The target is a thioredoxin from the Terrabacteria group, a member of a family of small redox proteins. The binder is a 92-residue minibinder.

Target sequence: MTDPEKSSATIEVSDASFSTEVLSSNKPVLVDFWATWCGPCKMVAPVLEEIATERADSLTVAKLDVDANPETARNFQVVSIPTMILFKDGEPVKRIVGAKGKAALLRELSDAVPNLG

Starting binder: EEEEEDEDDEELIRAYEEMVEELKKLKLEDFPNKKEFAKAALRIFAGDSDEKEFEEILKKDFKLYANSLLNSFVPNDEGFKKLLKEAFEELE

Here is the predicted structure of the unmutated complex.
């Protein structure tokens, strides 16, 4: 039982794919910087899956593992995790530091992503 | 009785705050040296990571790991953050 797991709405991005999948995207992209050793990152992951599923028309949610992809974390000066950065038209427009719940995340994003709800 | 619309968010926040509370209970005098104090702090942040994964992180991404822990403190305890930072320098 795990239809959300099979149909995972988040995309995985890497140092190699970041420009194409995030910076060149026609939709806003919320990028979650995470690592397997980060307890709070694991707490927020299910929330991000819900948002990705429910708001797919308005937003792409991407996950970037900073252990495997240190270049992008460095380029955007991610010095602690979890950190989420919203990219719009190739530019970082919102930075959210720390674990947050669904309502708080949607509220943070609503002024930059219209029709987010 | 109560609606559960905010319980999951509050549970996540409470778990995060409990981790921070555990970190703040650490006292340097309870450890033989700063190195062991720093390891204890990092192990709390890692949660249930196994020892092999923990040791690899210490070698590969120590600075990000330490900064993630340091920035987990709400900005109201600069003395404790300084102590942790100094202890992390001993761990290298």

The target site spans Trp37 and its loop, the helix bearing Pro40, Met43 and Val47, and the stretches Val78–Pro82 and Gly98–Ala103. All structures here are computed, so every effect on binding is a prediction, not a measurement. Each trial mutates the incumbent, the best binder so far.

## Trial 1: Position 15

What does A15K do in the binder's first helix?

Result: The score is about level, and the incumbent stays. Ala15 rests against the target's Met43. The variant cannot be placed reliably, so lysine's contacts are unknown.

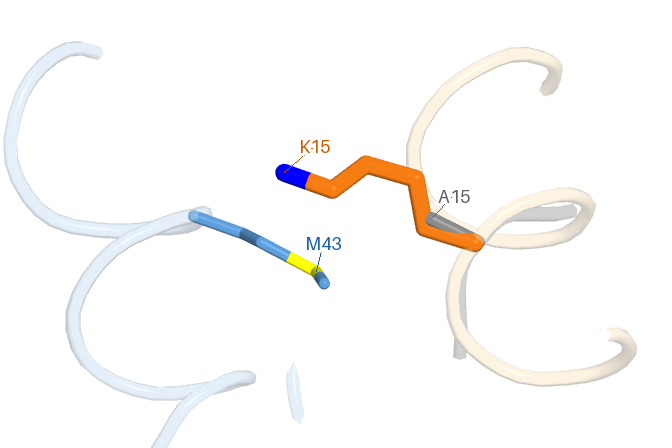
A15K near target Met43, with the variant overlaid on the earlier pose; in close-ups, old side chains are gray, new ones orange and target residues blue. Only one of the repeated predictions is pictured each time, with dashes for its possible hydrogen bonds; the text follows the consensus of the predictions, so the two can differ.

## Trial 2: Aromatics in helix 3

How does D61Y+Y65W+S68F+N71Y fare?

Result: It is predicted to bind more weakly and is dropped. Binder Ser68 nestles against target Trp37, Ser80 and Ile81, hydrogen-bonding to the Ile81 backbone. Phenylalanine cannot make that bond, and four aromatics may crowd the surface, but the pose is uncertain and no single mutation can be blamed.

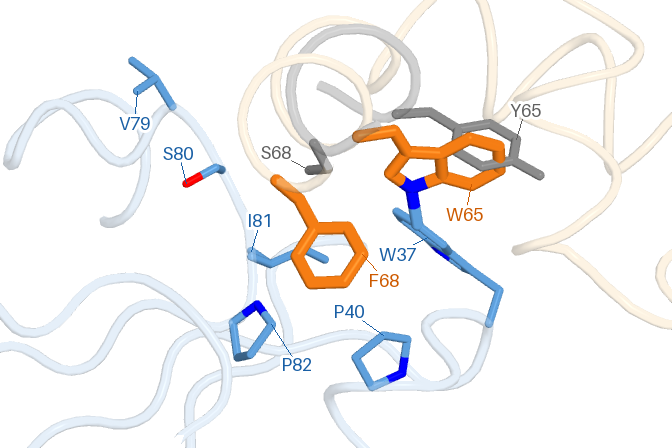
S68F and Y65W with target Trp37, Pro40 and Val79–Pro82.

## Trial 3: Position 64

Does L64M change the fit?

Result: Predicted binding is essentially unchanged, and Leu64 stays. It lies against target Trp37, Val79 and Ser80. Methionine is similarly hydrophobic and might serve equally, though no dependable pose confirms this.

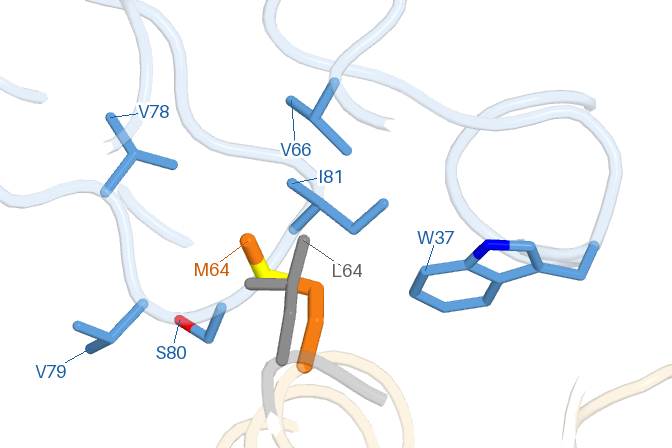
L64M with target Trp37, Val66 and Val78–Ile81.

## Trial 4: Polar residues in helix 3

What follows from D61E+N67D+S68T?

Result: A predicted loss, so the set is discarded. Binder Asp61 sits near the target's Asp67, and glutamate preserves that like charge. N67D adds another acid, while S68T puts a branch at a hydrogen-bonding position. Any could hurt, and the docking is too uncertain to tell.

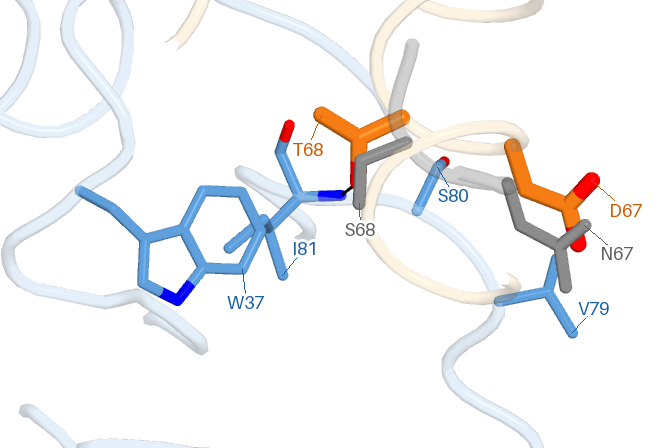
S68T and N67D with target Trp37 and Val79–Ile81.

## Trial 5: Across three helices

What happens with L12M+F45L+A46F+N67L?

Result: The variant is inferior by the score and is set aside. Binder Leu12 meets target Met43, Phe45 meets Trp37, and Ala46 and Asn67 only graze the target. Rearranging the packing near Trp37 may be costly, but no reliable pose supports that inference.

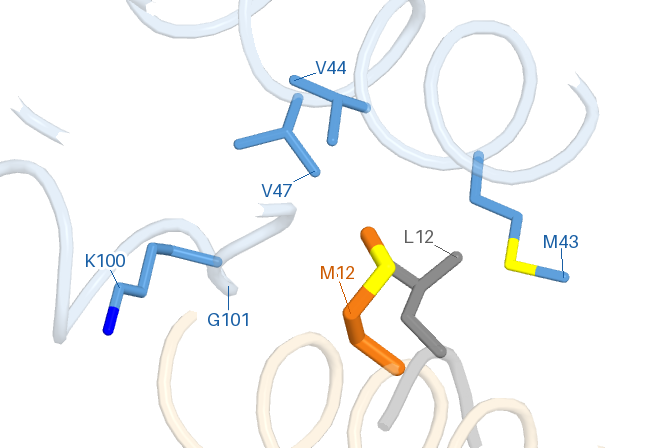
L12M with target Met43, Val44, Val47, Lys100 and Gly101.

## Trial 6: Position 12

What does L12M do alone?

Result: The score hardly moves, and Leu12 remains. Methionine keeps the contact with target Met43 and also reaches Val44, Lys100 and Gly101, so wider contact need not mean a gain. The previous loss probably involves the other mutations.

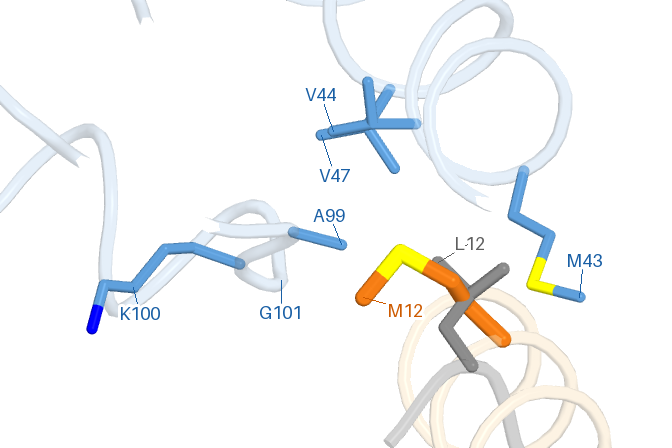
L12M with target Met43, Val44, Val47 and Ala99–Gly101.

## Trial 7: Position 16

Does Y16F make a difference?

Result: Predicted binding stays about the same, and the mutation is not kept. Binder Tyr16 only brushes target Met43. Its hydroxyl seems dispensable, although the variant's placement is unresolved.

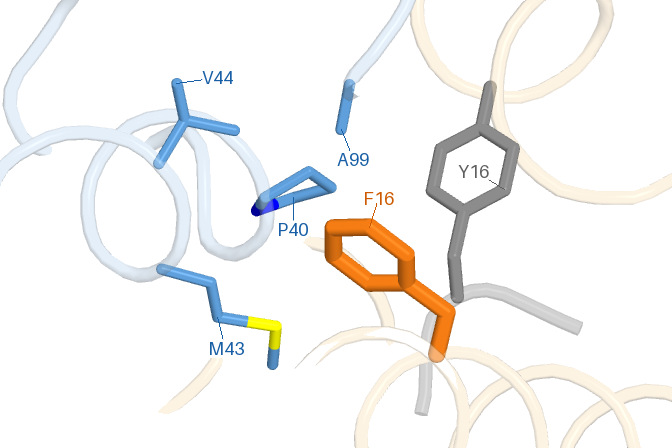
Y16F with target Pro40, Met43, Val44 and Ala99.

## Trial 8: Helices 1 and 3

How does D9K+L64A+N71Q compare?

Result: The modelled interface deteriorates, and the incumbent stands. Binder Asp9 touches target Gly101 and hydrogen-bonds to the Lys102 backbone. Lysine would bring positive charge near Lys102, while Ala64 would offer Trp37 less hydrophobic surface. Both are plausible costs, but no trustworthy pose separates them from N71Q.

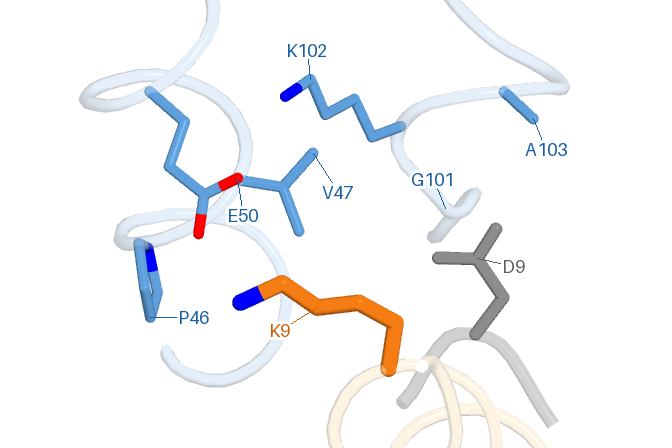
D9K, overlaid on the earlier pose, with target Pro46, Val47, Glu50 and Gly101–Ala103.

## Trial 9: Position 16 again

What comes of Y16M?

Result: It is predicted to bind more tightly and becomes the incumbent. Where tyrosine skimmed target Met43, methionine packs against both Met43 and Pro40, although binder Asn71 loses contact with Ser80. Since phenylalanine made no difference, a flexible chain probably suits this nonpolar patch better than a rigid ring.

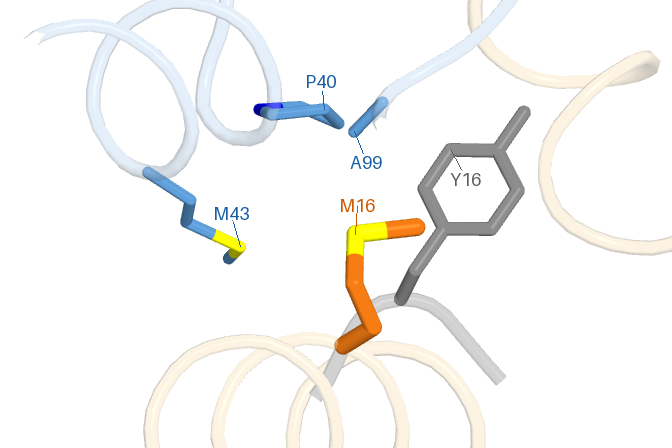
Y16M with target Pro40, Met43 and Ala99.

## Trial 10: Position 65

And Y65M, in helix 3?

Result: A predicted gain, and Met65 is carried forward. Both side chains lie against target Trp37, so the contacts do not explain it. Methionine may adapt more easily to the indole ring.

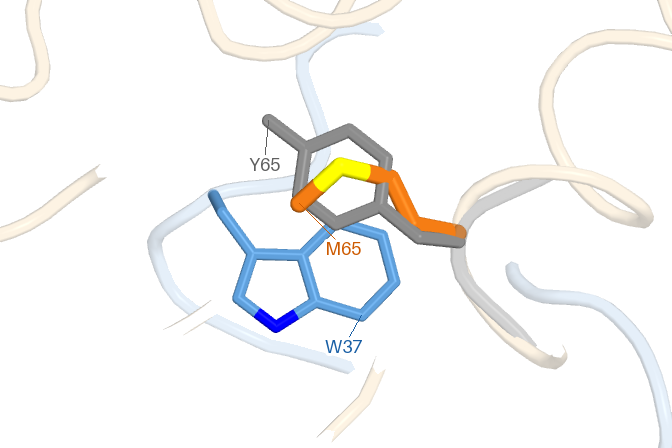
Y65M beside target Trp37.

## Trial 11: Position 9

What is the effect of D9Y?

Result: The variant is predicted to bind more weakly, so Asp9 stays. Tyrosine touches target Gly101 as aspartate does, but binder Ser68 loses its contact with Ser80. Removing an acid near target Lys102, or adding bulk that shifts the binder, could be responsible.

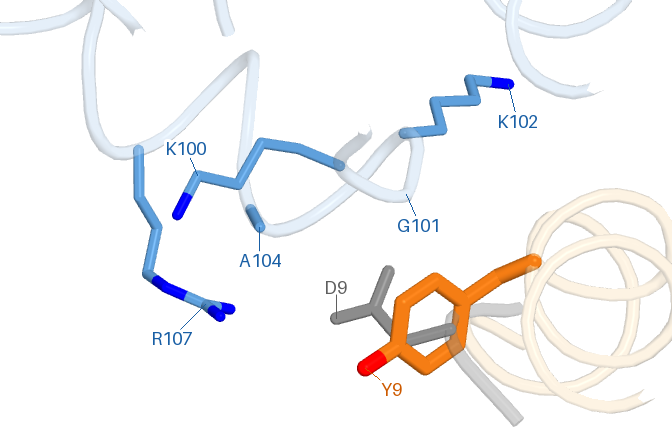
D9Y with target Lys100–Lys102, Ala104 and Arg107.

## Trial 12: Position 8

How does the binder respond to D8A?

Result: The modelled interface improves, and Ala8 is adopted. Aspartate has no stable contact, whereas alanine settles against target Pro46, Val47 and Glu50. Binder Leu12 also gains Val44, and Met19 gains Met43. Removing a negative charge near Glu50 probably lets helix 1 sit closer.

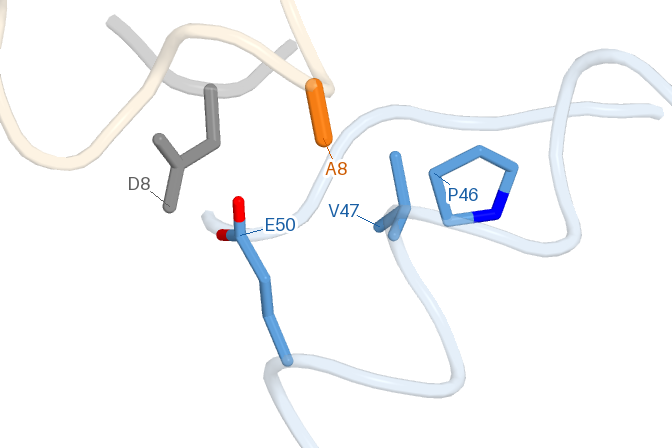
D8A with target Pro46, Val47 and Glu50, the old binder overlaid on the new pose.

## Trial 13: Helix 1 and the C-terminus

What does D9E+L12F+A15K+E92Q bring?

Result: It is superior by the score, and all four mutations are kept. Binder Phe12 retains leucine's contacts with target Met43, Val44 and Lys100 and adds Val47, Ala99 and Gly101. Glu9 preserves the hydrogen bond to the Lys102 backbone, Lys15 still touches Met43, and position 92 has no lasting contact. The ring's fuller packing is a likely contributor, though it is not tested alone.

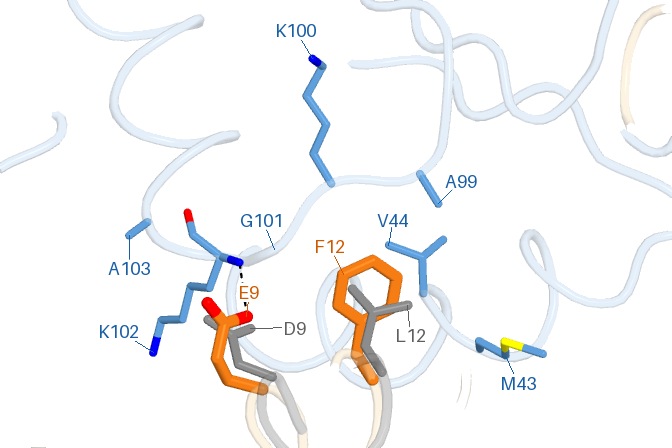
L12F and D9E with target Met43, Val44 and Ala99–Ala103.

## Trial 14: Positions 12, 53 and 67

Where does F12E+E53N+N67V lead?

Result: To a large predicted loss, and the set is rejected. Of phenylalanine's target partners, Glu12 keeps only Met43. Binder position 53 loses its hydrogen bond to Thr36, and position 67 its bond to the Val79 backbone. Binder Ala8 also leaves Pro46 and Val47, and Asp6 loses a salt bridge with Lys102. A charge in the hydrophobic pocket may dislodge helix 1, but the lost bonds could matter too.

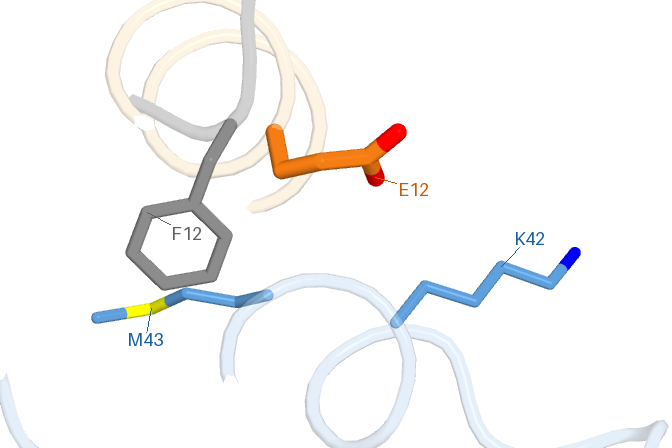
F12E with target Lys42 and Met43, the old binder overlaid on the new pose.

## Trial 15: Position 5

Does E5L matter in the N-terminal loop?

Result: The score is much the same, and Glu5 stays. Glutamate has no persistent contact in this comparison, and leucine merely grazes target Glu50, Glu54 and Lys102. That charged rim probably offers it little to pack against.

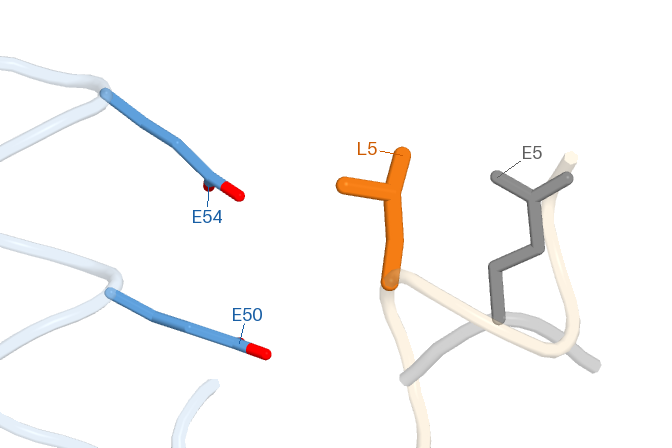
E5L near target Glu50 and Glu54.

## Trial 16: Positions 10, 57 and 72

What about E10R+I57A+S72N?

Result: This variant is predicted to bind more tightly and takes over as incumbent. Binder Ser72 only skims target Pro40, whereas the longer Asn72 hydrogen-bonds to the Ile81 backbone. Ala57 still touches Trp37, position 10 remains without a steady partner, and binder Asp48 gains a salt bridge with Lys42. The new polar contacts may explain the gain, but the mutations share the credit.

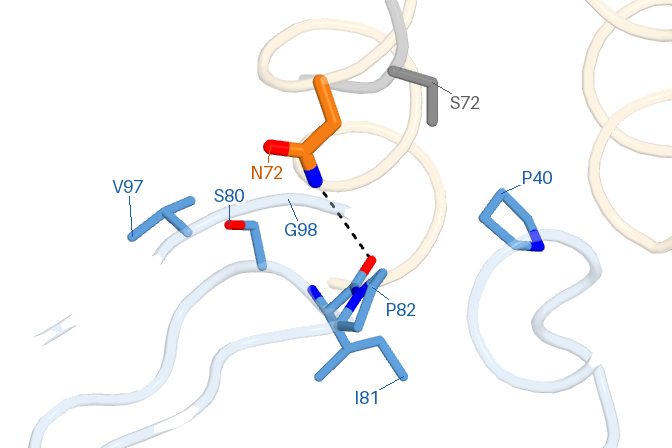
S72N with target Pro40, Ser80–Pro82, Val97 and Gly98.

## Trial 17: Position 62

How does F62L perform?

Result: Predicted binding barely changes, and Phe62 is retained. Neither side chain holds a contact with the target, which fits the neutral outcome.

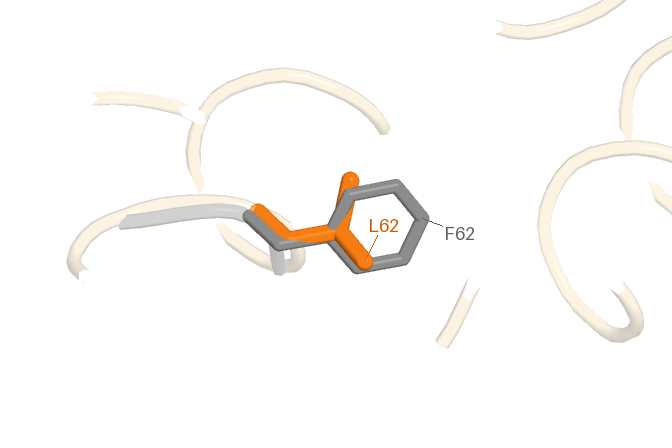
F62L, with no target residue close enough to be drawn.

## What the target wants

The best design comes from trial 16 and carries D8A+D9E+E10R+L12F+A15K+Y16M+I57A+Y65M+S72N+E92Q. It is far superior to the start by the score, with a confidently modelled interface.

Final binder: EEEEEDEAEREFIRKMEEMVEELKKLKLEDFPNKKEFAKAALRIFAGDSDEKEFEEALKKDFKLMANSLLNNFVPNDEGFKKLLKEAFEELQ

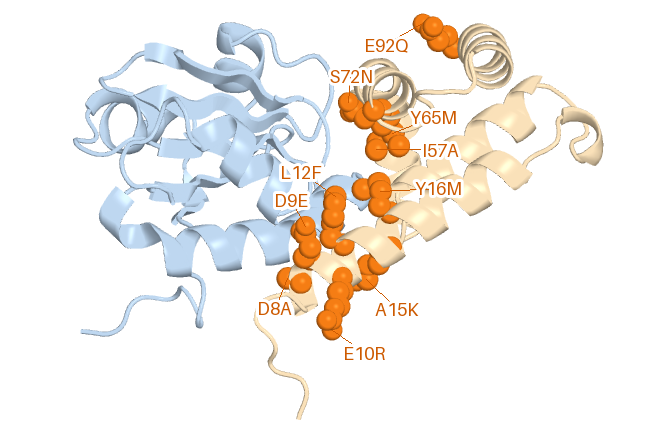
The final complex, with the target pale blue, the binder pale orange and side chains that differ from the start as orange spheres.

Along binder helix 1, the predictions favor nonpolar side chains of the right shape: small Ala8 against target Pro46 and Val47, aromatic Phe12 between Met43 and Ala99–Gly101, and flexible Met16 and Met19 over Pro40 and Met43. An acid suits binder position 9, beside the target's Lys102 backbone.

Around target Trp37, the models favor a hydrophobic cradle of binder Phe45, Ala57, Leu64 and Met65. Polar binder residues secure its edges: Asn67, Ser68 and Asn72 hydrogen-bond to the backbone of target Val79 or Ile81, Glu53 bonds to Thr36, and Asp48 pairs with Lys42.

The predictions argue against aspartate at binder position 8 and tyrosine at 9. With less certainty, because these mutations come in groups, they also discourage a charge at 12, alanine at 64, extra aromatic bulk along helix 3 and removal of the hydrogen-bonding side chains at 53, 67 and 68.